# Designing a nanobody against a BrnT family toxin

The target was a bacterial BrnT family toxin: MLRFSWDAAKAHSNLKKHGVSFEEARSVFYDEFAIQFEDDSHSGEQRFLLLGMSRAGRVLVVVHCERGPDGEELRIISARRATGRERQHYQGEPL

The starting nanobody, numbered sequentially like the target, was: QVQLQESGGGLVQPGGSLRLSCAASGFKIRHYYMNWVRQAPEKGLEWVSAISPIIGIPYYKDSVKGRFTVSRDNAKNTLYLQMNSLKPEDAAQYYCAKSRGVGIRDYDYRGQGTQVTVSS

Backbone model:
Amino acid sequence: MLRFSWDAAKAHSNLKKHGVSFEEARSVFYDEFAIQFEDDSHSGEQRFLLLGMSRAGRVLVVVHCERGPDGEELRIISARRATGRERQHYQGEPL
Amino acid sequence: QVQLQESGGGLVQPGGSLRLSCAASGFKIRHYYMNWVRQAPEKGLEWVSAISPIIGIPYYKDSVKGRFTVSRDNAKNTLYLQMNSLKPEDAAQYYCAKSRGVGIRDYDYRGQGTQVTVSS
Repeated sequence: MLRFSWDAAKAHSNLKKHGVSFEEARSVFYDEFAIQFEDDSHSGEQRFLLLGMSRAGRVLVVVHCERGPDGEELRIISARRATGRERQHYQGEPL
Repeated sequence: QVQLQESGGGLVQPGGSLRLSCAASGFKIRHYYMNWVRQAPEKGLEWVSAISPIIGIPYYKDSVKGRFTVSRDNAKNTLYLQMNSLKPEDAAQYYCAKSRGVGIRDYDYRGQGTQVTVSS
């Protein structure tokens, strides 16, 4: 069973800095039109960027990685509002 | 190297069922949208169904909703399409493909596909 996780201190700082809670970020994973990108950074853990619409009606970029032997844990690392250029790459249902 | 191998096609009567499989290697299917697309003679590629990365939410073209079921087995790295109530218009070569999002986009597919034939 897939479960979401995050560092509570990072969630608080992310909300303060970006105005995005990780609960809202979690909702982006349910957006049919979300677009997933690989993060090509040279960190040891593979990260992905998810560009999509949140339950609150705004387009976010959510950085995440998997944990566990079969990827049963999805870890949210950060979340922010998409830039104008990023929103142009996002294609969803007409609002 | 991404490799996709489709199987499970065949000849079936209208109203019949088939289950297609797509064995993937070179990447983990849980990290991508995995799609079923099809091509009938003299037609372009038509998107049929997808399953989202991670959570695995299924999506369907309207004309196949309720008849087709997409699923995956992450441990076997295999995508499936259960096709029920098959119609002559479903006859096509079926391919699986990975993408970053739902629909016709930057598909990366390497398999030869599998033929579905529906004859009365």

All structures were predicted, and every verdict on binding was computed from them rather than measured.

## Pro53→Ala/Ile55→Val/Arg100→Ser

In the binder's CDR2 loop, Pro53 grazed target Gln36, and Ile55 lay against target Phe4, Phe29 and Tyr30. Arg100, in CDR3, rested on target Gln36 and Phe37 and made a backbone-to-backbone hydrogen bond with Gln36.

The mutant was predicted to bind far worse than the starting design, which remained the incumbent. It could not be placed reliably on the target, and no single replacement could be blamed.

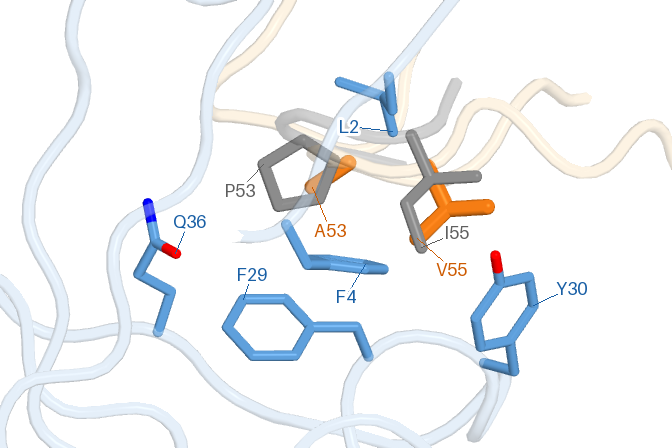
Ile55→Val and Pro53→Ala (old side chains gray, new orange) near target Phe4, Phe29, Tyr30 and Gln36 (blue). Dashes in these pictures mark polar contacts in a single prediction; the discussion ignores those that don't recur across predictions.

## Ile55→Leu/Arg100→Trp/Val102→Glu

Binder Ile55 faced the target's aromatic patch, Arg100 its Gln36 strand, and Val102 its Glu32. Predicted affinity decreased, and the binding mode became uncertain. A glutamate beside target Glu32 might have been repelled, though this was not tested separately.

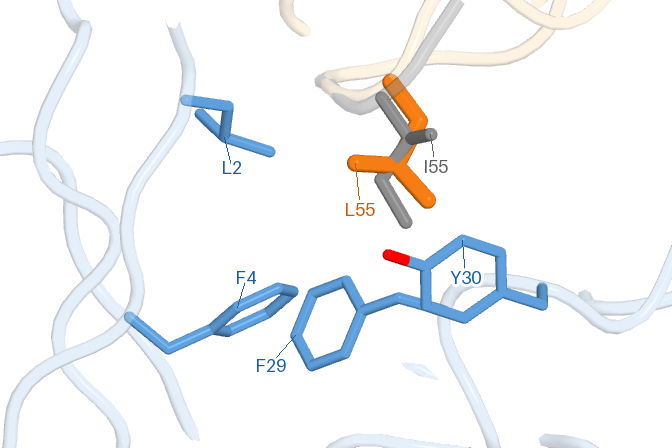
Ile55→Leu beside target Leu2, Phe4, Phe29 and Tyr30.

## His31→Tyr/Ile55→Tyr/Arg100→Ser

Along with binder Ile55 and Arg100, this mutant changed CDR1's His31, which touched target Phe48 and hydrogen-bonded to Glu66 and, through its backbone, Gln36. It scored far below the incumbent. No dependable complex emerged, so crowding by the two bulky tyrosines was only a conjecture.

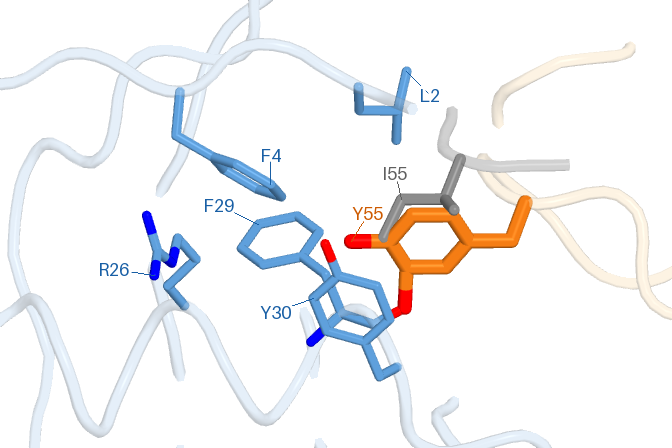
Ile55→Tyr with target Phe4, Arg26, Phe29 and Tyr30.

## Arg30→Ser/His31→Ile/Tyr33→Met

In CDR1, Arg30 formed a salt bridge with target Glu66, also a partner of His31, while Tyr33 lay on target Ala34 and hydrogen-bonded to its backbone. The replacements were predicted to diminish binding sharply, and the nanobody found no convincing position. Removing several hydrogen-bonding groups at once was a plausible cause.

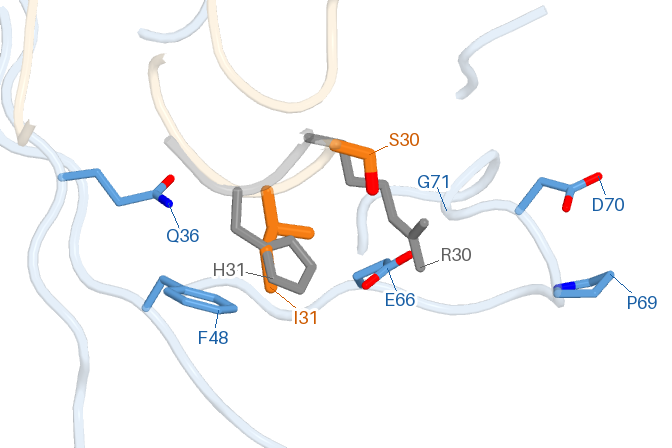
His31→Ile and Arg30→Ser near target Gln36, Phe48 and Glu66.

## Lys28→Ala/Arg30→Ser/His31→Asn

All three CDR1 residues met target Glu66, Lys28 only faintly. This combination was predicted to be very harmful. Its contacts could not be read with confidence, but losing two positive charges probably suited an acidic partner poorly.

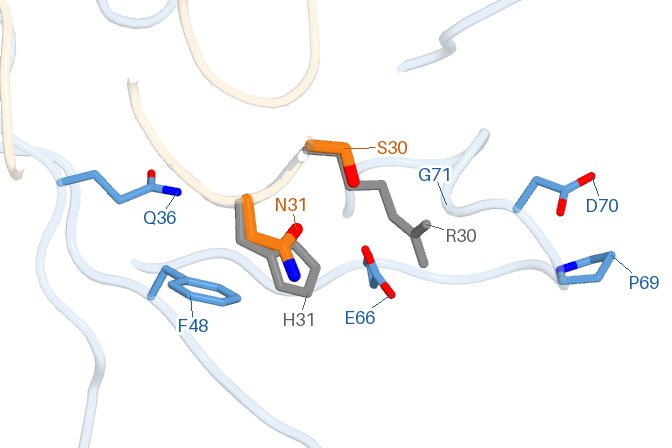
His31→Asn and Arg30→Ser, laid onto the incumbent's pose, near target Gln36, Phe48 and Glu66.

## Arg30→Val/Ile57→Leu/Arg100→Val

Binder Arg30 paired with target Glu66, Ile57 in CDR2 leaned on target Tyr30, and Arg100 lay along target Gln36 and Phe37. The replacements were predicted to be harmless but brought no gain, so the incumbent stayed.

Val30 lost the salt bridge, while Leu57 still met Tyr30. Val100 kept the backbone bond and packed against target Ile35, and binder Tyr32 and Tyr33 gained packing. Neither arginine was therefore indispensable here. Valine favors extended backbones, which may have suited pairing with a strand.

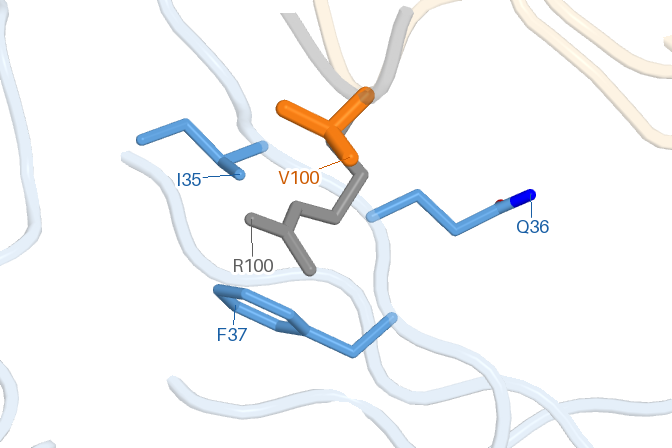
Arg100→Val beside target Ile35, Gln36 and Phe37.

## Arg100→Ser

This time binder Arg100, the partner of target Gln36 and Phe37, changed alone. The mutant was predicted to bind worse and had no well-defined placement. Serine can make the same backbone bond, so the loss suggested that the side chain mattered too, through packing or by steadying the loop.

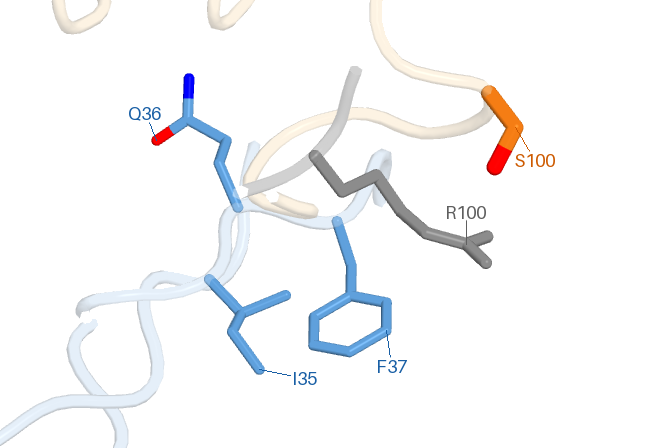
Arg100→Ser, overlaid on the incumbent's pose, with target Ile35, Gln36 and Phe37.

## Ile55→Val

Binder Ile55, set against target Phe4, Phe29 and Tyr30, was shortened by one carbon. Predicted affinity increased, and the mutant became the incumbent.

Val55 kept Phe29 and Tyr30 and exchanged Phe4 for target Leu2. A smaller branched hydrophobe apparently fitted this patch more comfortably, a benefit that the other replacements had masked in the first mutant.

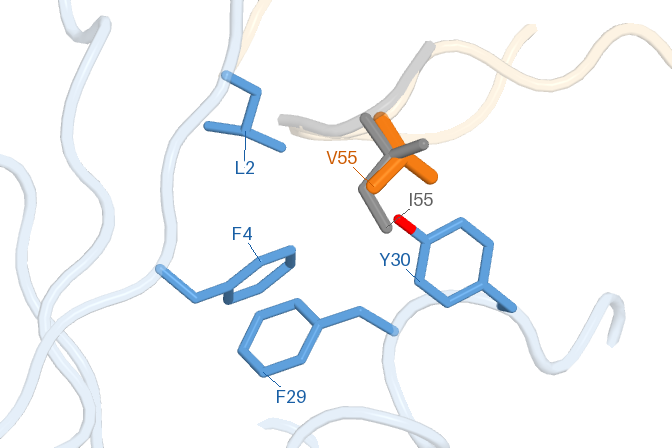
Ile55→Val among target Leu2, Phe4, Phe29 and Tyr30.

## Ile54→Leu

The neighboring CDR2 residue, Ile54, contacted target Leu2, His64 and Leu74. The mutant scored below the incumbent. Leu54 touched target Phe29 and Leu74, while binder Val55 lost Phe29 and Tyr33 lost its packing on target Ala34. Moving the side chain's branch point may have set the two neighbors competing for one ring.

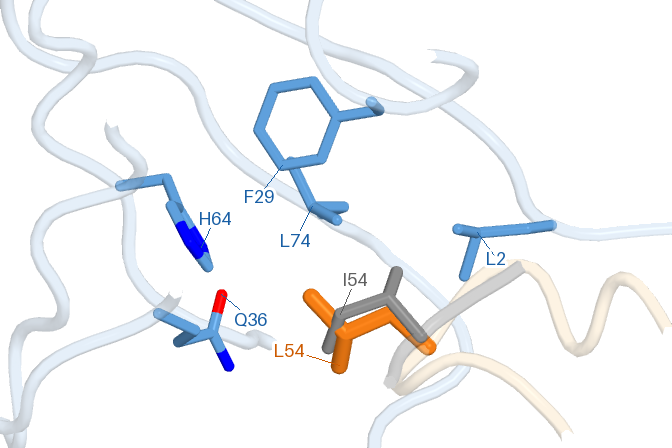
Ile54→Leu near target Leu2, Phe29, His64 and Leu74.

## Ile54→Leu/Ser99→Gly/Ile104→Met

The same Ile54 replacement came with two in CDR3, where neither Ser99 nor Ile104 had a lasting target contact. Together they were predicted to boost binding greatly, and all three were carried forward.

Leu54 now lay on target Leu2 and Leu74. Binder Arg30 gained packing on target Glu66, as did Tyr32 on Glu38 and Phe48, although Tyr33 lost hydrogen bonds to the target backbone. Since Leu54 alone had been unfavorable, the gain depended on one or both CDR3 replacements. Neither engaged the target steadily, so they perhaps acted through loop shape.

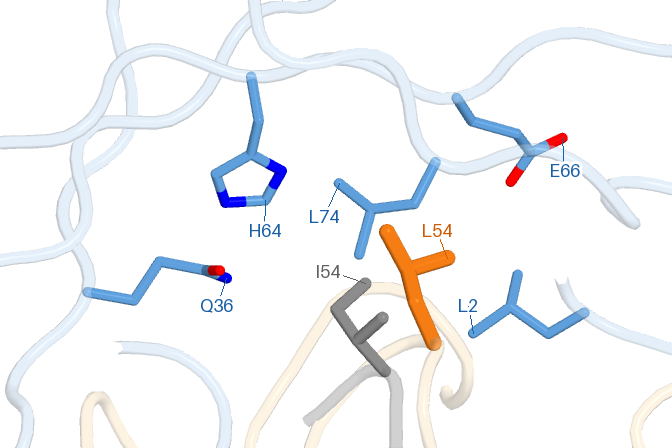
Ile54→Leu with target Leu2, His64, Glu66 and Leu74.

## Tyr32→His/Arg100→Leu/Val102→Tyr

Binder Tyr32 hydrogen-bonded to target Glu38 and packed against it and Phe48. Arg100 held the target strand, and Val102 touched target Glu32. Predicted affinity decreased steeply, leaving no trustworthy complex. The shorter histidine might not have reached Glu38, but either CDR3 replacement could also have been responsible.

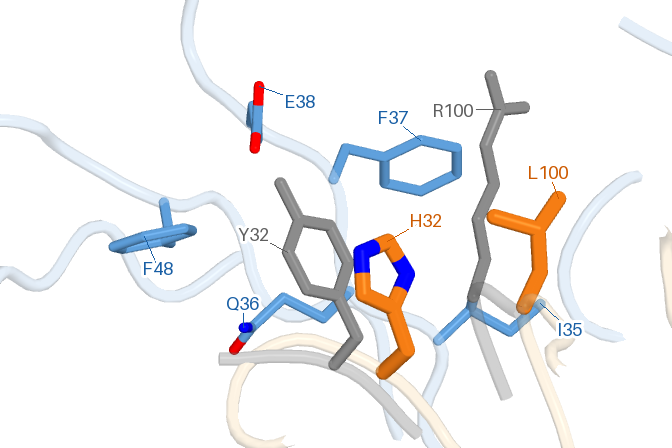
Arg100→Leu and Tyr32→His near target Gln36, Phe37, Glu38 and Phe48.

## Pro53→Ser/Tyr59→Phe/Arg105→Gln

In CDR2, Pro53 skimmed target Gln36 and Tyr59 rested on Glu32. CDR3's Arg105 touched target Ile35 and hydrogen-bonded to the backbone of His89. The mutant scored about level with the incumbent and was not kept.

Ser53 hydrogen-bonded to Gln36, and Phe59 met both Glu32 and target Tyr30, but Gln105 made no consistent contact. Gains and losses may have cancelled.

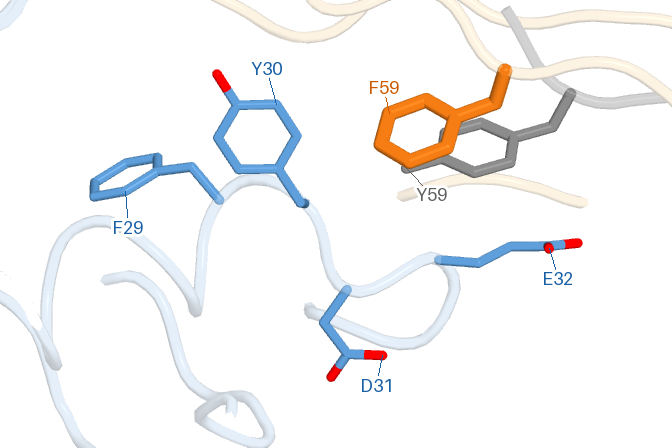
Tyr59→Phe beside target Phe29, Tyr30, Asp31 and Glu32.

## Ser52→Leu/Arg100→Ser/Arg105→Glu

Ser52 in CDR2 had no regular partner, whereas the two binder arginines covered target Ile35 to Phe37. The mutant was predicted to bind far worse.

Leu52 reached target Glu32, but Ser100 lost the backbone bond and Glu105 disengaged. This agreed with the earlier result for Ser100 alone, and a charge reversal near an acidic surface may have added to the cost.

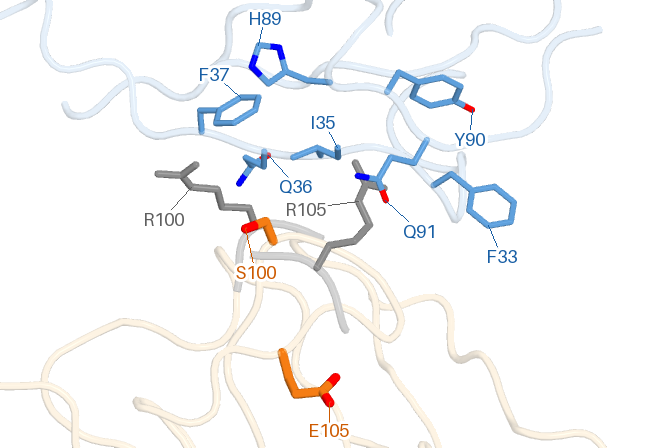
Arg100→Ser and Arg105→Glu near target Ile35, Gln36, Phe37 and His89.

## Arg30→Phe/Tyr59→Val/Arg100→His

These binder residues contacted target Glu66, Glu32 and the Gln36 strand, respectively. Replacing them was predicted to be strongly harmful.

Phe30 traded the salt bridge for packing on target Leu2, Gly71 and Leu74, and Val59 stayed on Glu32. His100 kept the backbone bond without arginine's packing, and binder Tyr32, Tyr33 and Val102 lost packing too. That bond alone was evidently insufficient.

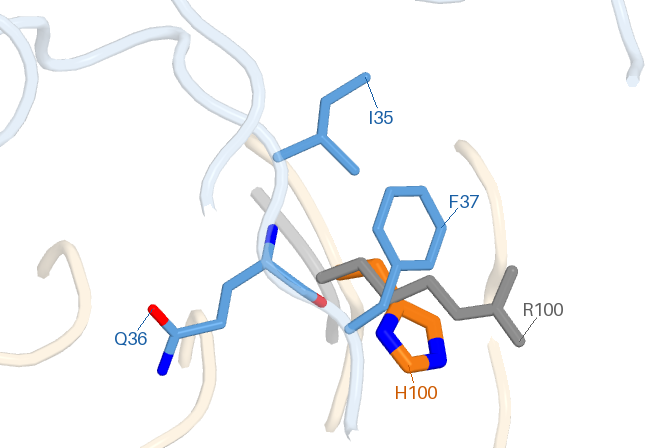
Arg100→His alongside target Ile35, Gln36 and Phe37.

## Pro53→Thr

Binder Pro53 made only glancing contact with target Gln36. The mutant scored far below the incumbent. Thr53 packed against Gln36, while binder Tyr32 lost target Phe48.

The contacts did not explain the drop, since the tolerated Ser53 mutant had lost the same packing. It had lacked proline too, so threonine's branching may have strained the loop.

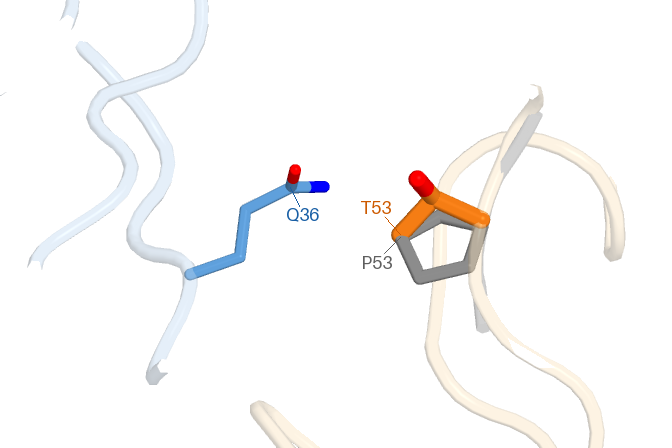
Pro53→Thr next to target Gln36.

## Lys28→Thr/Pro58→Thr/Asp106→Glu

One residue changed in each CDR, none in steady contact with the target. The set was predicted to be helpful and gave a new incumbent. The new residues made no lasting contacts either, so the cause was unclear, though loop conformation or overall charge might have contributed.

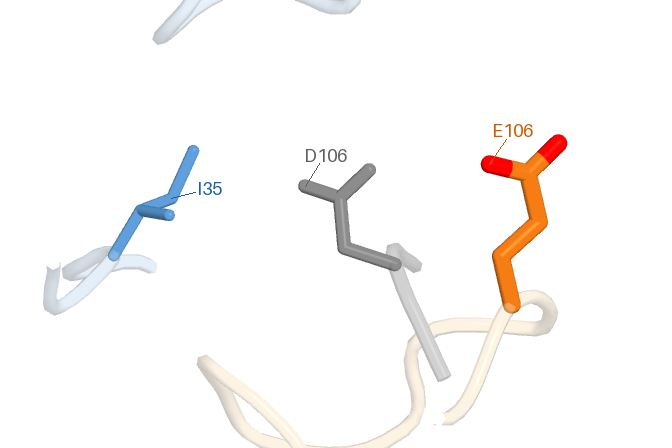
Asp106→Glu shown with target Ile35.

## Tyr33→Phe/Pro53→Leu/Val55→Phe

Binder Tyr33 lay against target Gln36, Pro53 brushed it, and Val55 sat on target Leu2, Phe29 and Tyr30. The replacements were predicted to diminish binding severely, and no reliable arrangement emerged. Two enlarged side chains may have overcrowded CDR2.

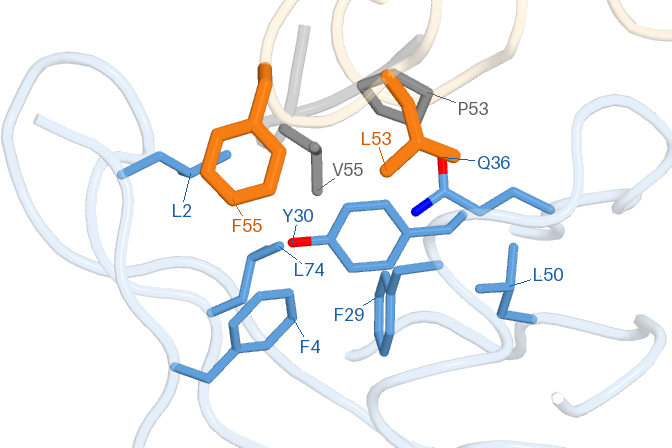
Val55→Phe and Pro53→Leu near target Leu2, Phe29, Tyr30 and Gln36.

## The final design and the target's preferences

The best design carried Lys28→Thr/Ile54→Leu/Ile55→Val/Pro58→Thr/Ser99→Gly/Ile104→Met/Asp106→Glu. It was predicted to bind far better than the start, with a confidently modelled interface.

Its sequence was: QVQLQESGGGLVQPGGSLRLSCAASGFTIRHYYMNWVRQAPEKGLEWVSAISPLVGITYYKDSVKGRFTVSRDNAKNTLYLQMNSLKPEDAAQYYCAKGRGVGMREYDYRGQGTQVTVSS

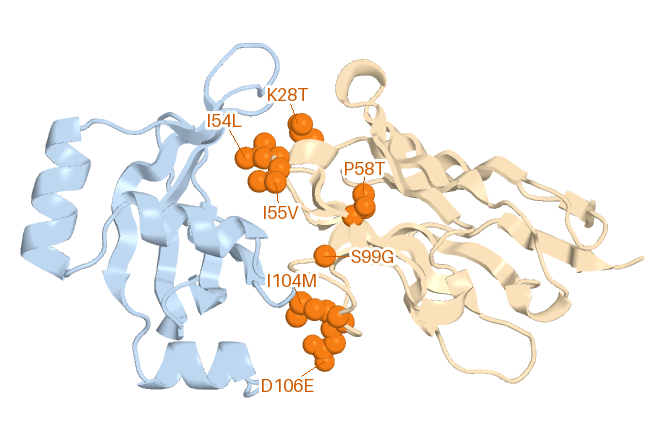
The final complex, with the target pale blue, the binder pale orange and side chains that differ from the start as orange spheres.

The predictions favored a binder that combined polar contacts on the target's strands with compact hydrophobic packing. In CDR1, that meant positive or hydrogen-bonding side chains: Arg30 and His31 for target Glu66, and Tyr32 for Glu38, with both rings on Phe48 and Tyr33 against Gln36. In CDR2, it meant a small valine at 55 against target Leu2, Phe29 and Tyr30, and aliphatic residues at 54 and 57 against Leu74 and Tyr30. Binder Tyr59 and Val102 covered target Glu32.

At binder position 100, they favored a backbone bond to Gln36, supported by arginine or, in one combination, valine. Positions without direct contacts also counted, as Leu54 was accepted only alongside Gly99 and Met104. The predictions argued against serine at 100 and threonine at 53. Less certainly, because these changes came only in combinations, they also argued against aromatic residues at 55 and against stripping CDR1 of its partners for Glu38 and Glu66.